# Nanobody substitutions against a DUF2087 domain-containing protein

The target was a DUF2087 domain-containing protein: MRYHYTEQEKENVVTNFMENNKVTKVPAKEKKKYILLAEFITRFEQGKIYTEKEINAELLKVYPTGEYVEQRRYLITFSFFKRTSDGSQYWLNLEE

The starting binder was a nanobody (VHH): EVQLLESGGGEVQPGGSLRLSCAASGFTFSDAIMSWYRQAPGKQREWVSTILNSGITLYAESVKGRFTISRDNAKNTLYLQMSSLRAEDTAVYYCAKLKSSETSSPPTDSTLYWGQGTLVTVKP

Folding the sequences together gives this model.
């Protein structure tokens, strides 16, 4: 699933939901969740394979502790990442 | 036929700036995910930056804050604005395009089309 959003929409989401490069609260609306995760994925490198533990560690640096499992699932649902069926490997999704 | 032609390389002093260009043809440029790679003498080719067709930009940690990738879809041209250049940035820089049929794993040399490269030398 993909959302289209403007630079102004991104700036508004960042202003309302982030402080000091951390998400202060997770928005209720799916489009705003998408925009935050689109900013989050810029922390990762193309062509690198990550473990689930590594993905969790990056999420915990940015999102409240109770949110990281749901946000990790959204990385797959929003097609920002792909993973193996056993969850052992994650990588940035470059398919359109 | 996919064709990628890099230009804009040259010699520059440390702290200097260069803008690389890549003229692209043989595919719908606006749909493509485009990347820059570089290869220093005696080293393996390494990923530098990617711009998705959505406009999201990604950077290797070593270049974050110094390099800016961009595209002009009207001119079928990919750019890399390099600033605050350092000696370790000396390399041949390659424009790359992901093959649309190769999506089952992270990109590798065999899943990309490559240009011929342009040399960037950072010397005092």
């Amino acid at each position: 699933m993909r959302y289209h959003y403007t630079e102004q929409e991104k700036e508004n989401v960042v202003t309302n939901f982030m402080e000091n490069n951390k998400v202060t609260k997770v928005p209720a609306k799916e489009k705003k969740k998408y925009i935050l995760l689109a900013e989050f994925i810029t922390r990762f490198e193309q062509g690198k394979i990550y473990t689930e533990k590594e993905i969790n560690a990056e999420l915990l640096k940015v999102y409240p502790t109770g949110e990281y499992v749901e946000q990790r699932r959204y990385l797959i649902t929003f097609s920002f990442f792909k993973r193996t069926s056993d969850g052992s490997q994650y990588w940035l999704n470059l398919e359109e | 036929e996919v064709q990628l032609l890099e230009s804009g390389g040259g010699e520059v002093q440390p702290g200097g700036s260069l803008r690389l260009s890549c003229a692209a043809s043989g595919f719908t440029f606006s749909d493509a995910i485009m990347s820059w790679y570089r290869q220093a003498p005696g080293k393996q080719r390494e990923w530098v930056s990617t711009i998705l067709n959505s406009g999201i930009t990604l950077y290797a940690e070593s270049v974050k804050g110094r390099f800016t990738i961009s595209r002009d879809n009207a001119k079928n041209t990919l750019y890399l604005q390099m600033s605050s250049l350092r000696a370790e940035d000396t390399a041949v820089y390659y424009c790359a395009k992901l093959k649309s049929s190769e999506t089952s794993s992270p990109p590798t040399d065999s899943t990309l089309y490559w240009g011929q490269g342009t040399l960037v030398t950072v010397k005092p």

The site combined hydrophobic target residues, including Ile41, Ile49, Trp91, Leu92 and Leu94, with a polar loop carrying Glu45 and Gln46 and an acidic tail ending in Glu95 and Glu96. The nanobody met it with all three CDR loops and part of its framework. Numbering is sequential along each chain.

All structures and outcomes here were predicted by a model rather than measured, and real binding may differ.

## Step 1: Asn53Tyr

Asn53, in the binder's CDR2, only grazed the target's Glu96. Predicted binding moved in neither direction with Asn53Tyr, so the start remained the running best. Tyrosine brushed the target's Glu95 and Glu96, probably too lightly for its ring to contribute.

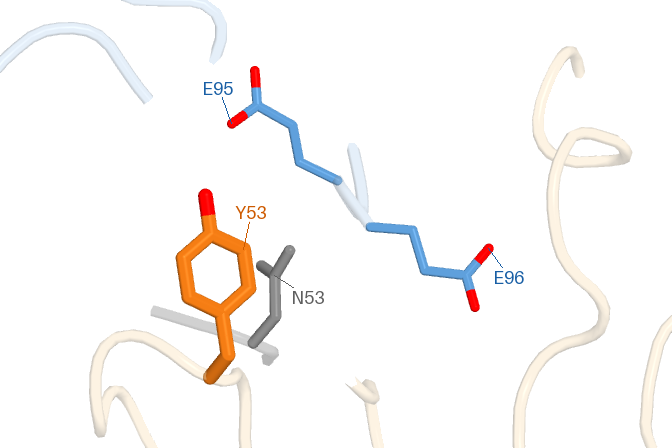
Asn53Tyr beside the target's Glu95 and Glu96, with the old side chain gray, the new one orange and target residues blue. Dashes in these pictures mark polar contacts in a single prediction; only those that persist from model to model count as bonds in the text.

## Step 2: Thr103Trp

Thr103, in CDR3, made a backbone hydrogen bond to the target's Lys82. The Thr103Trp variant's predicted affinity was maintained, and the running best stood. Tryptophan lay against the target's Leu94 instead, perhaps trading the bond for packing of similar value.

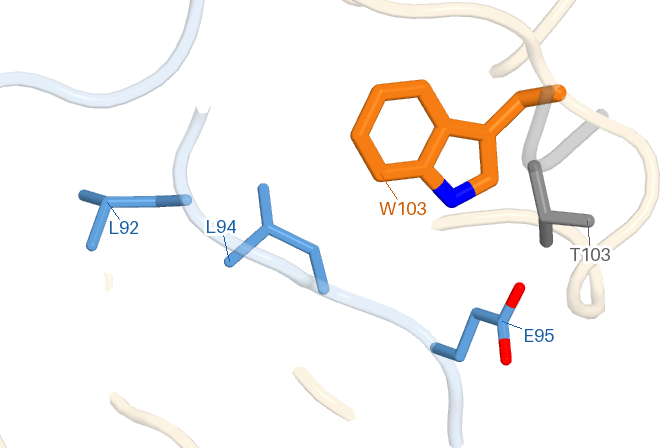
Thr103Trp with the target's Leu92, Leu94 and Glu95.

## Step 3: Leu52Ala and Leu58Asn

In CDR2, Leu52 skimmed the target's Leu94, while Leu58 rested against its Thr42 and Leu92. The variant with Leu52Ala and Leu58Asn was predicted to lose much of its affinity and was dropped. It could not be placed reliably on the target. Lost hydrophobic surface is a plausible cause, though neither substitution was tested alone.

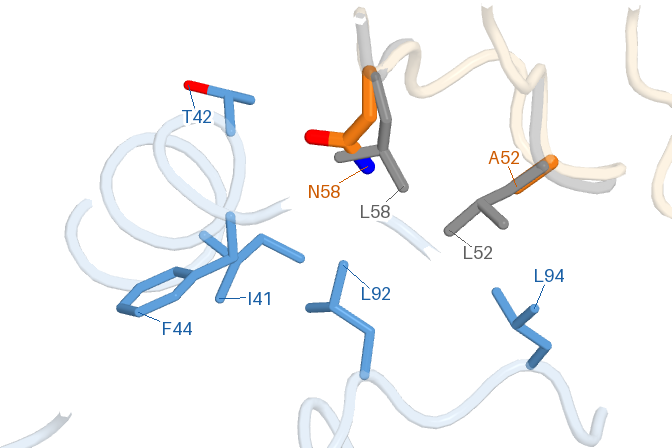
Leu52Ala and Leu58Asn laid onto the earlier pose, with the target's Thr42, Leu92 and Leu94.

## Step 4: Pro106Ser

Pro106, in CDR3, nestled against the target's Gly47, Ile49 and Trp91. Pro106Ser made a far looser binder in the prediction and was set aside. No dependable bound arrangement emerged. Serine is polar and flexible, so it probably supplied neither proline's nonpolar fit nor its restraint on the backbone.

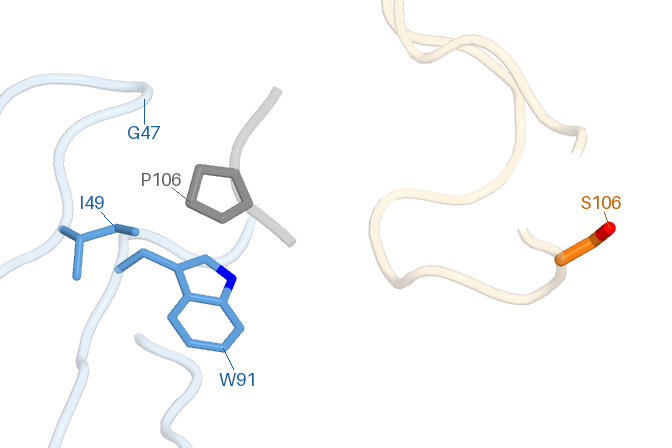
Pro106Ser laid onto the earlier pose, with the target's Gly47, Ile49 and Trp91.

## Step 5: Pro106Trp

Pro106Trp replaced the same proline, beside the target's Gly47, Ile49 and Trp91, with a large aromatic residue. Predicted binding went sharply downward, and proline stayed. The binder's placement was again uncertain. With serine and tryptophan both faring badly, proline's compact, rigid shape seemed to matter more than hydrophobicity alone.

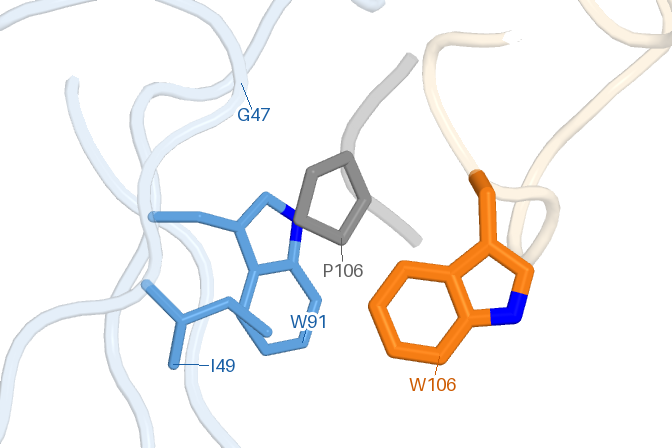
Pro106Trp laid onto the earlier pose, with the target's Gly47, Ile49 and Trp91.

## Step 6: Ile33Val

Ile33, in CDR1, leaned on the target's Leu94 and Glu96. The Ile33Val variant's predicted affinity increased, making it the running best. Valine, one carbon smaller, kept only the Leu94 contact, and the binder's Leu52 now settled against that leucine too. Trimming the side chain may have let both residues fit around it.

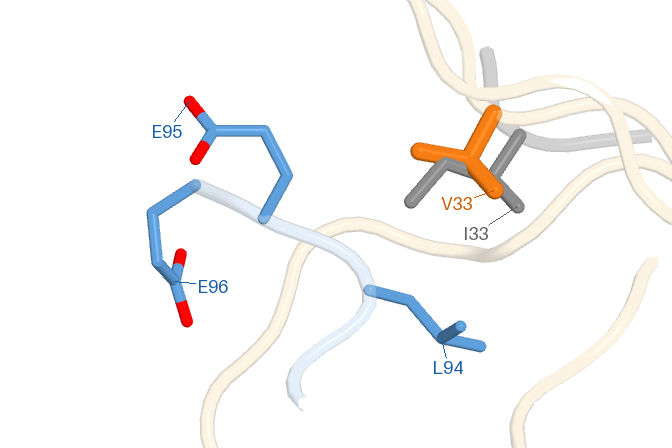
Ile33Val with the target's Leu94, Glu95 and Glu96.

## Step 7: Asn53Asp

In the running best, the binder's Asn53 lightly touched the target's Arg2. The Asn53Asp variant was expected to lose affinity and was not kept. Aspartate sat against the target's Glu96, bringing together two negative charges that probably repelled each other.

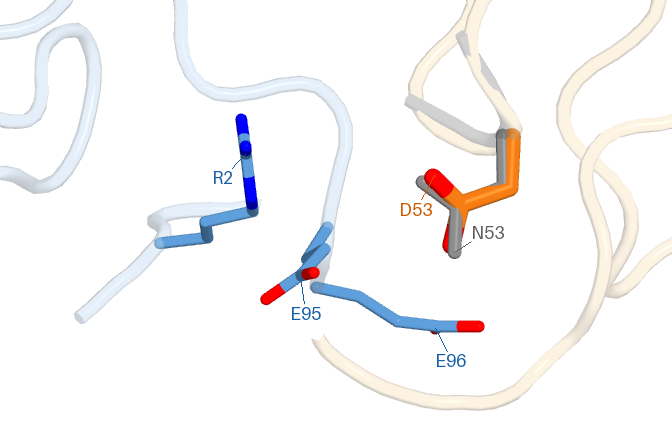
Asn53Asp with the target's Arg2, Glu95 and Glu96.

## Step 8: Phe29Ile

Phe29, in CDR1, had no lasting contact with the target. Phe29Ile gave a tighter predicted binder and joined Ile33Val in the running best. Isoleucine made no steady contact either, but the binder's Asn53 now pressed against the target's Glu96, and its Pro107 against the target's Gln46. The benefit may have come indirectly, through the way the loops sat.

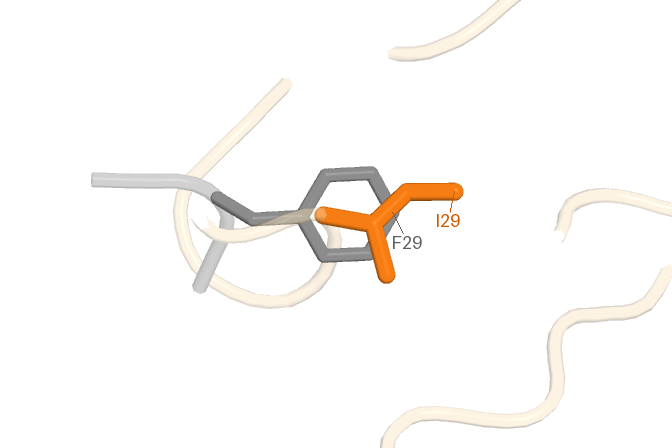
Phe29Ile, with no target residue close enough to be drawn.

## Step 9: Asn53Asp and Thr57His

In CDR2, Asn53 now hydrogen-bonded to the target's Glu96, while Thr57 grazed the target's Thr42. With Asn53Asp and Thr57His, computed binding fell steeply, and the pair was discarded. Aspartate lost the hydrogen bond and again put a like charge near Glu96, while histidine kept the faint Thr42 contact. Repulsion would fit step 7, although histidine may have added to the loss.

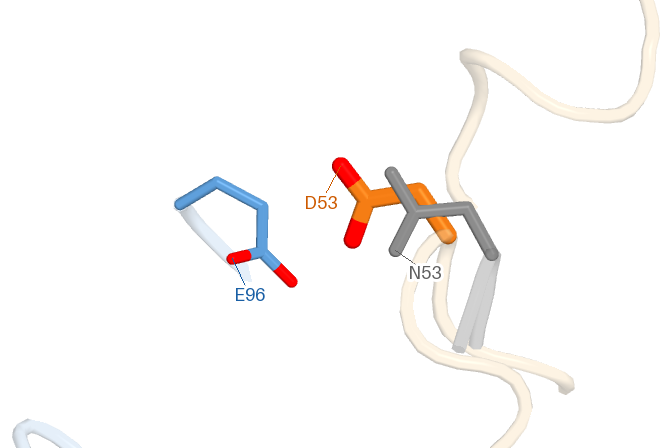
Asn53Asp beside the target's Glu96.

## Step 10: Thr111Asp and Leu112Phe

Neither Thr111 nor Leu112, both in CDR3, touched the target consistently. With Thr111Asp and Leu112Phe, predicted affinity increased, and both entered the running best. Phenylalanine just reached the target's Gln46, aspartate made no stable contact, and the binder's Pro107 lost its packing against Gln46. These contacts do not explain the gain, and neither substitution can be credited alone.

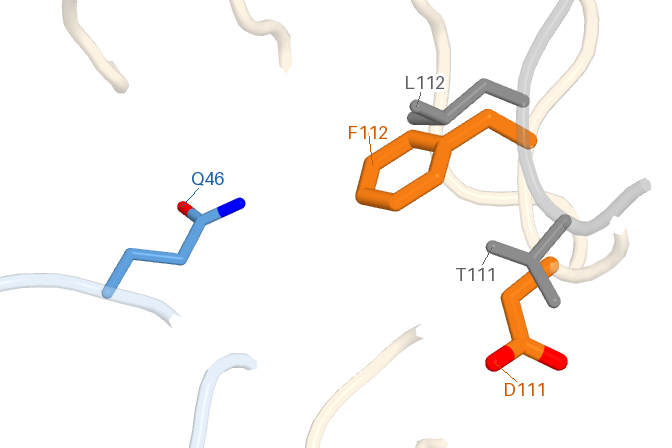
Thr111Asp and Leu112Phe with the target's Gln46.

## Step 11: Ser54Gly and Ser105Thr

Ser54, in CDR2, rested on the target's Met1, and Ser105, in CDR3, brushed its Trp91. The variant with Ser54Gly and Ser105Thr was predicted to keep the affinity of the running best, which stayed unchanged. Both new residues touched the same partners only lightly, suggesting that close packing against Met1 mattered little.

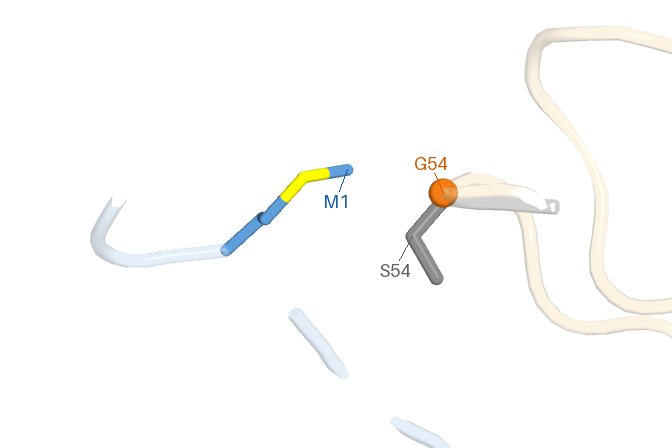
Ser54Gly beside the target's Met1.

## Step 12: Thr50Ser and Leu58Pro

In CDR2, Thr50 hydrogen-bonded to the target's Gln46, and Leu58 lay against its Thr42 and Leu92. Thr50Ser with Leu58Pro made the modelled binder much looser, and neither was kept. The complex had no trustworthy arrangement. Serine retains a hydroxyl, whereas proline removes a backbone hydrogen-bond donor and can distort a strand. That makes Leu58Pro the likelier cause, though it was not isolated.

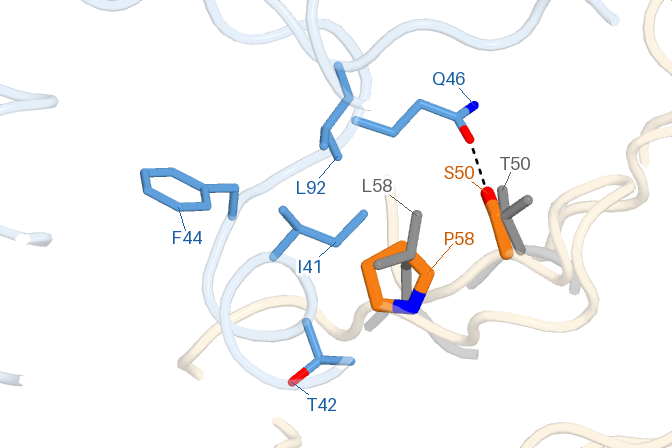
Thr50Ser and Leu58Pro with the target's Thr42, Gln46 and Leu92.

## Step 13: Ser101Asn

Ser101, in CDR3, formed a hydrogen bond with the target's Glu95. Predicted binding stayed level with Ser101Asn, so serine remained. Asparagine made a backbone hydrogen bond to the same glutamate, perhaps an even exchange. The binder's Ser54 lost its packing against the target's Met1 at no evident cost.

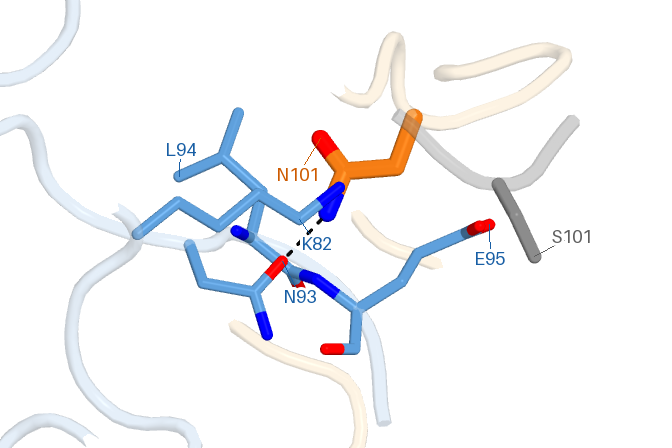
Ser101Asn with the target's Lys82, Asn93, Leu94 and Glu95.

## Step 14: Leu98Asp and Phe112Val

In CDR3, Leu98 pressed against the target's Leu94, and Phe112 skimmed its Gln46. With Leu98Asp and Phe112Val, predicted affinity decreased greatly, and the running best stood. The model could not settle on a placement. Putting a charge against Leu94 was probably costly, since aspartate would shed water without gaining a partner, but losing the phenylalanine may also have mattered.

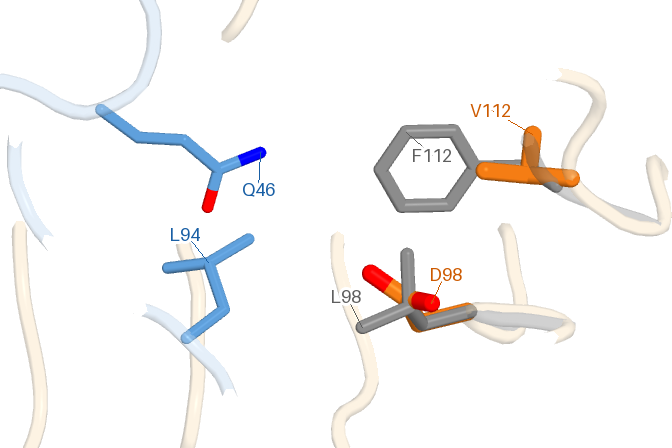
Leu98Asp and Phe112Val laid onto the earlier pose, with the target's Gln46 and Leu94.

## Step 15: Leu58Tyr and Tyr59Lys

The binder's Leu58 sat against the target's Thr42 and Leu92, while its CDR2 neighbor Tyr59 grazed the target's Glu45. The variant with Leu58Tyr and Tyr59Lys was expected to lose a great deal of affinity and was dropped.

The new tyrosine kept leucine's partners and added the target's Ile41, while lysine found no steady partner. The binder's Thr50 gained packing against the target's Gln46, and Ser54 lost it against the target's Met1. These contacts hardly explain so large a loss. The bulkier ring may have fitted poorly, or Tyr59 may have supported the binder's own structure.

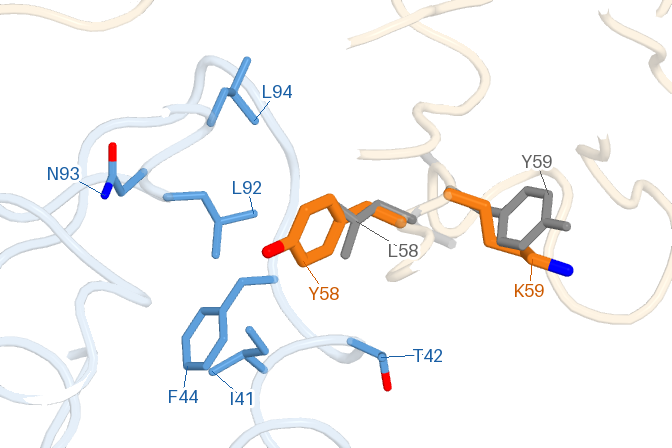
Leu58Tyr and Tyr59Lys with the target's Ile41, Thr42 and Leu92.

## Step 16: Glu102Gly

Glu102, in CDR3, made only glancing contact with the target's Lys82. Glu102Gly left the binder neither tighter nor looser in the prediction and was not carried forward. Glycine brushed the target's Glu95 instead. Despite their opposite charges, the glutamate and lysine had apparently contributed little as a pair.

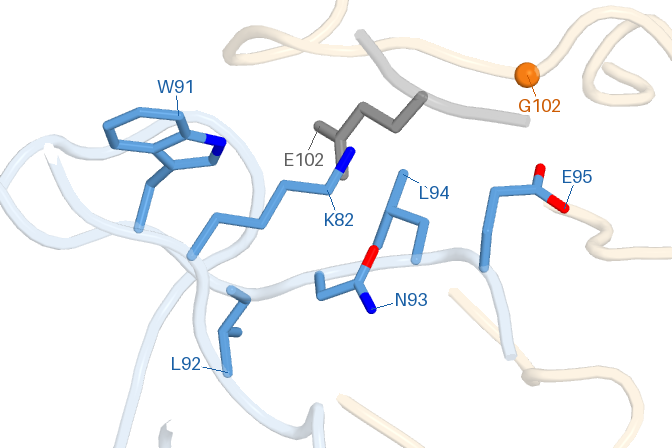
Glu102Gly with the target's Lys82 and its stretch from Trp91 to Glu95.

## Step 17: Pro106Ser

Pro106Ser was tried again, now in the current running best, where the proline still lay against the target's Gly47, Ile49 and Trp91. Predicted binding dropped sharply, and proline was retained. Serine held no steady contact and the binder shifted. Its Leu58, Glu61 and Leu98 lost their respective contacts with the target's Thr42, Glu45 and Leu94, suggesting that Pro106 helped position the whole interface.

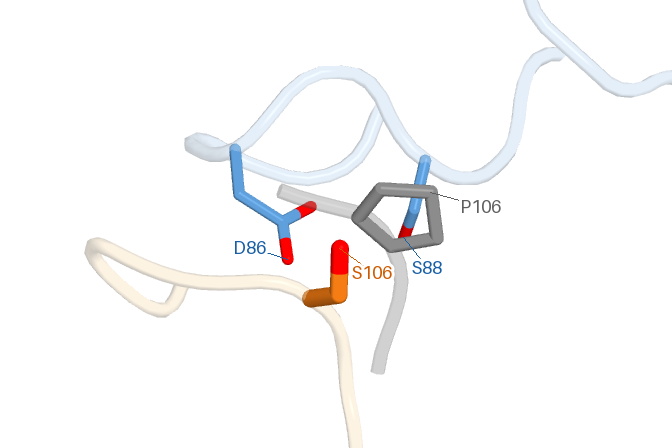
Pro106Ser with the old binder laid onto the new pose, beside the target's Asp86 and Ser88.

## Step 18: Pro107Ser

Pro107, in CDR3, only just touched the target's Leu94. The Pro107Ser variant's predicted affinity decreased greatly, and the running best was unchanged. Serine made no lasting contact, and the binder moved on the target. Because this proline touched so little, its value probably lay in shaping the loop.

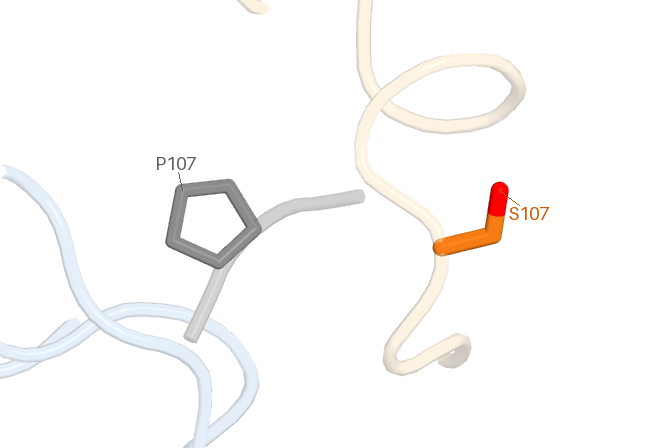
Pro107Ser with the old binder laid onto the new pose and no target residue close enough to be drawn.

## The overall best: Phe29Ile, Ile33Val, Thr111Asp and Leu112Phe

The design from step 10 finished best, with a confidently modelled interface and far better predicted binding than the start.

Its sequence was: EVQLLESGGGEVQPGGSLRLSCAASGFTISDAVMSWYRQAPGKQREWVSTILNSGITLYAESVKGRFTISRDNAKNTLYLQMSSLRAEDTAVYYCAKLKSSETSSPPTDSDFYWGQGTLVTVKP

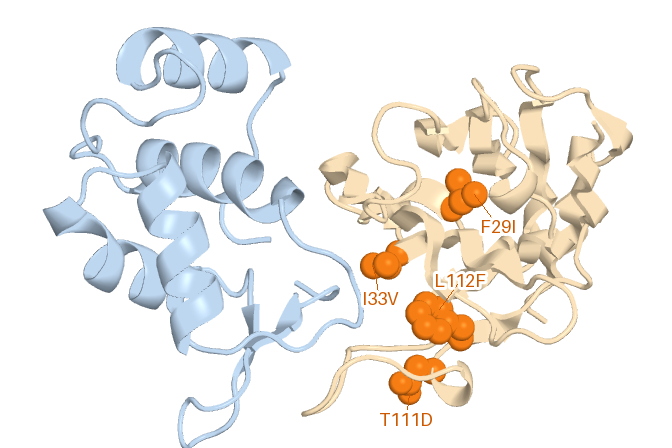
The whole final complex, with the target pale blue, the binder pale orange and the side chains that differ from the start as orange spheres.

## What this target wants from a binder

The predictions favored well-fitted nonpolar side chains. The binder's Val33, Leu52 and Leu98 gathered around the target's Leu94, with valine preferred to isoleucine at 33. Its Ile56 covered the target's Ala38 and Ile41, and its Leu58 met the target's Thr42 and Leu92. In CDR3, proline was favored at 106, against the target's Gly47, Ile49 and Trp91, and at 107, probably for loop shape.

Polar contacts completed the modelled interface. The binder's Tyr37, Trp47 and Thr50 hydrogen-bonded to the target's Gln46, although none was tested alone. Ile29 and the Asp111 and Phe112 pair improved the binder's predicted affinity with little direct contact, while its positions 54, 101, 102, 103 and 105 tolerated the substitutions tried.

The predictions argued for a neutral residue at binder position 53, avoiding negative charge beside the target's acidic tail, and against replacing either proline. They also disfavored a charge at binder position 98 and polar, bulky or backbone-distorting replacements for Leu58, though that evidence came only from paired substitutions.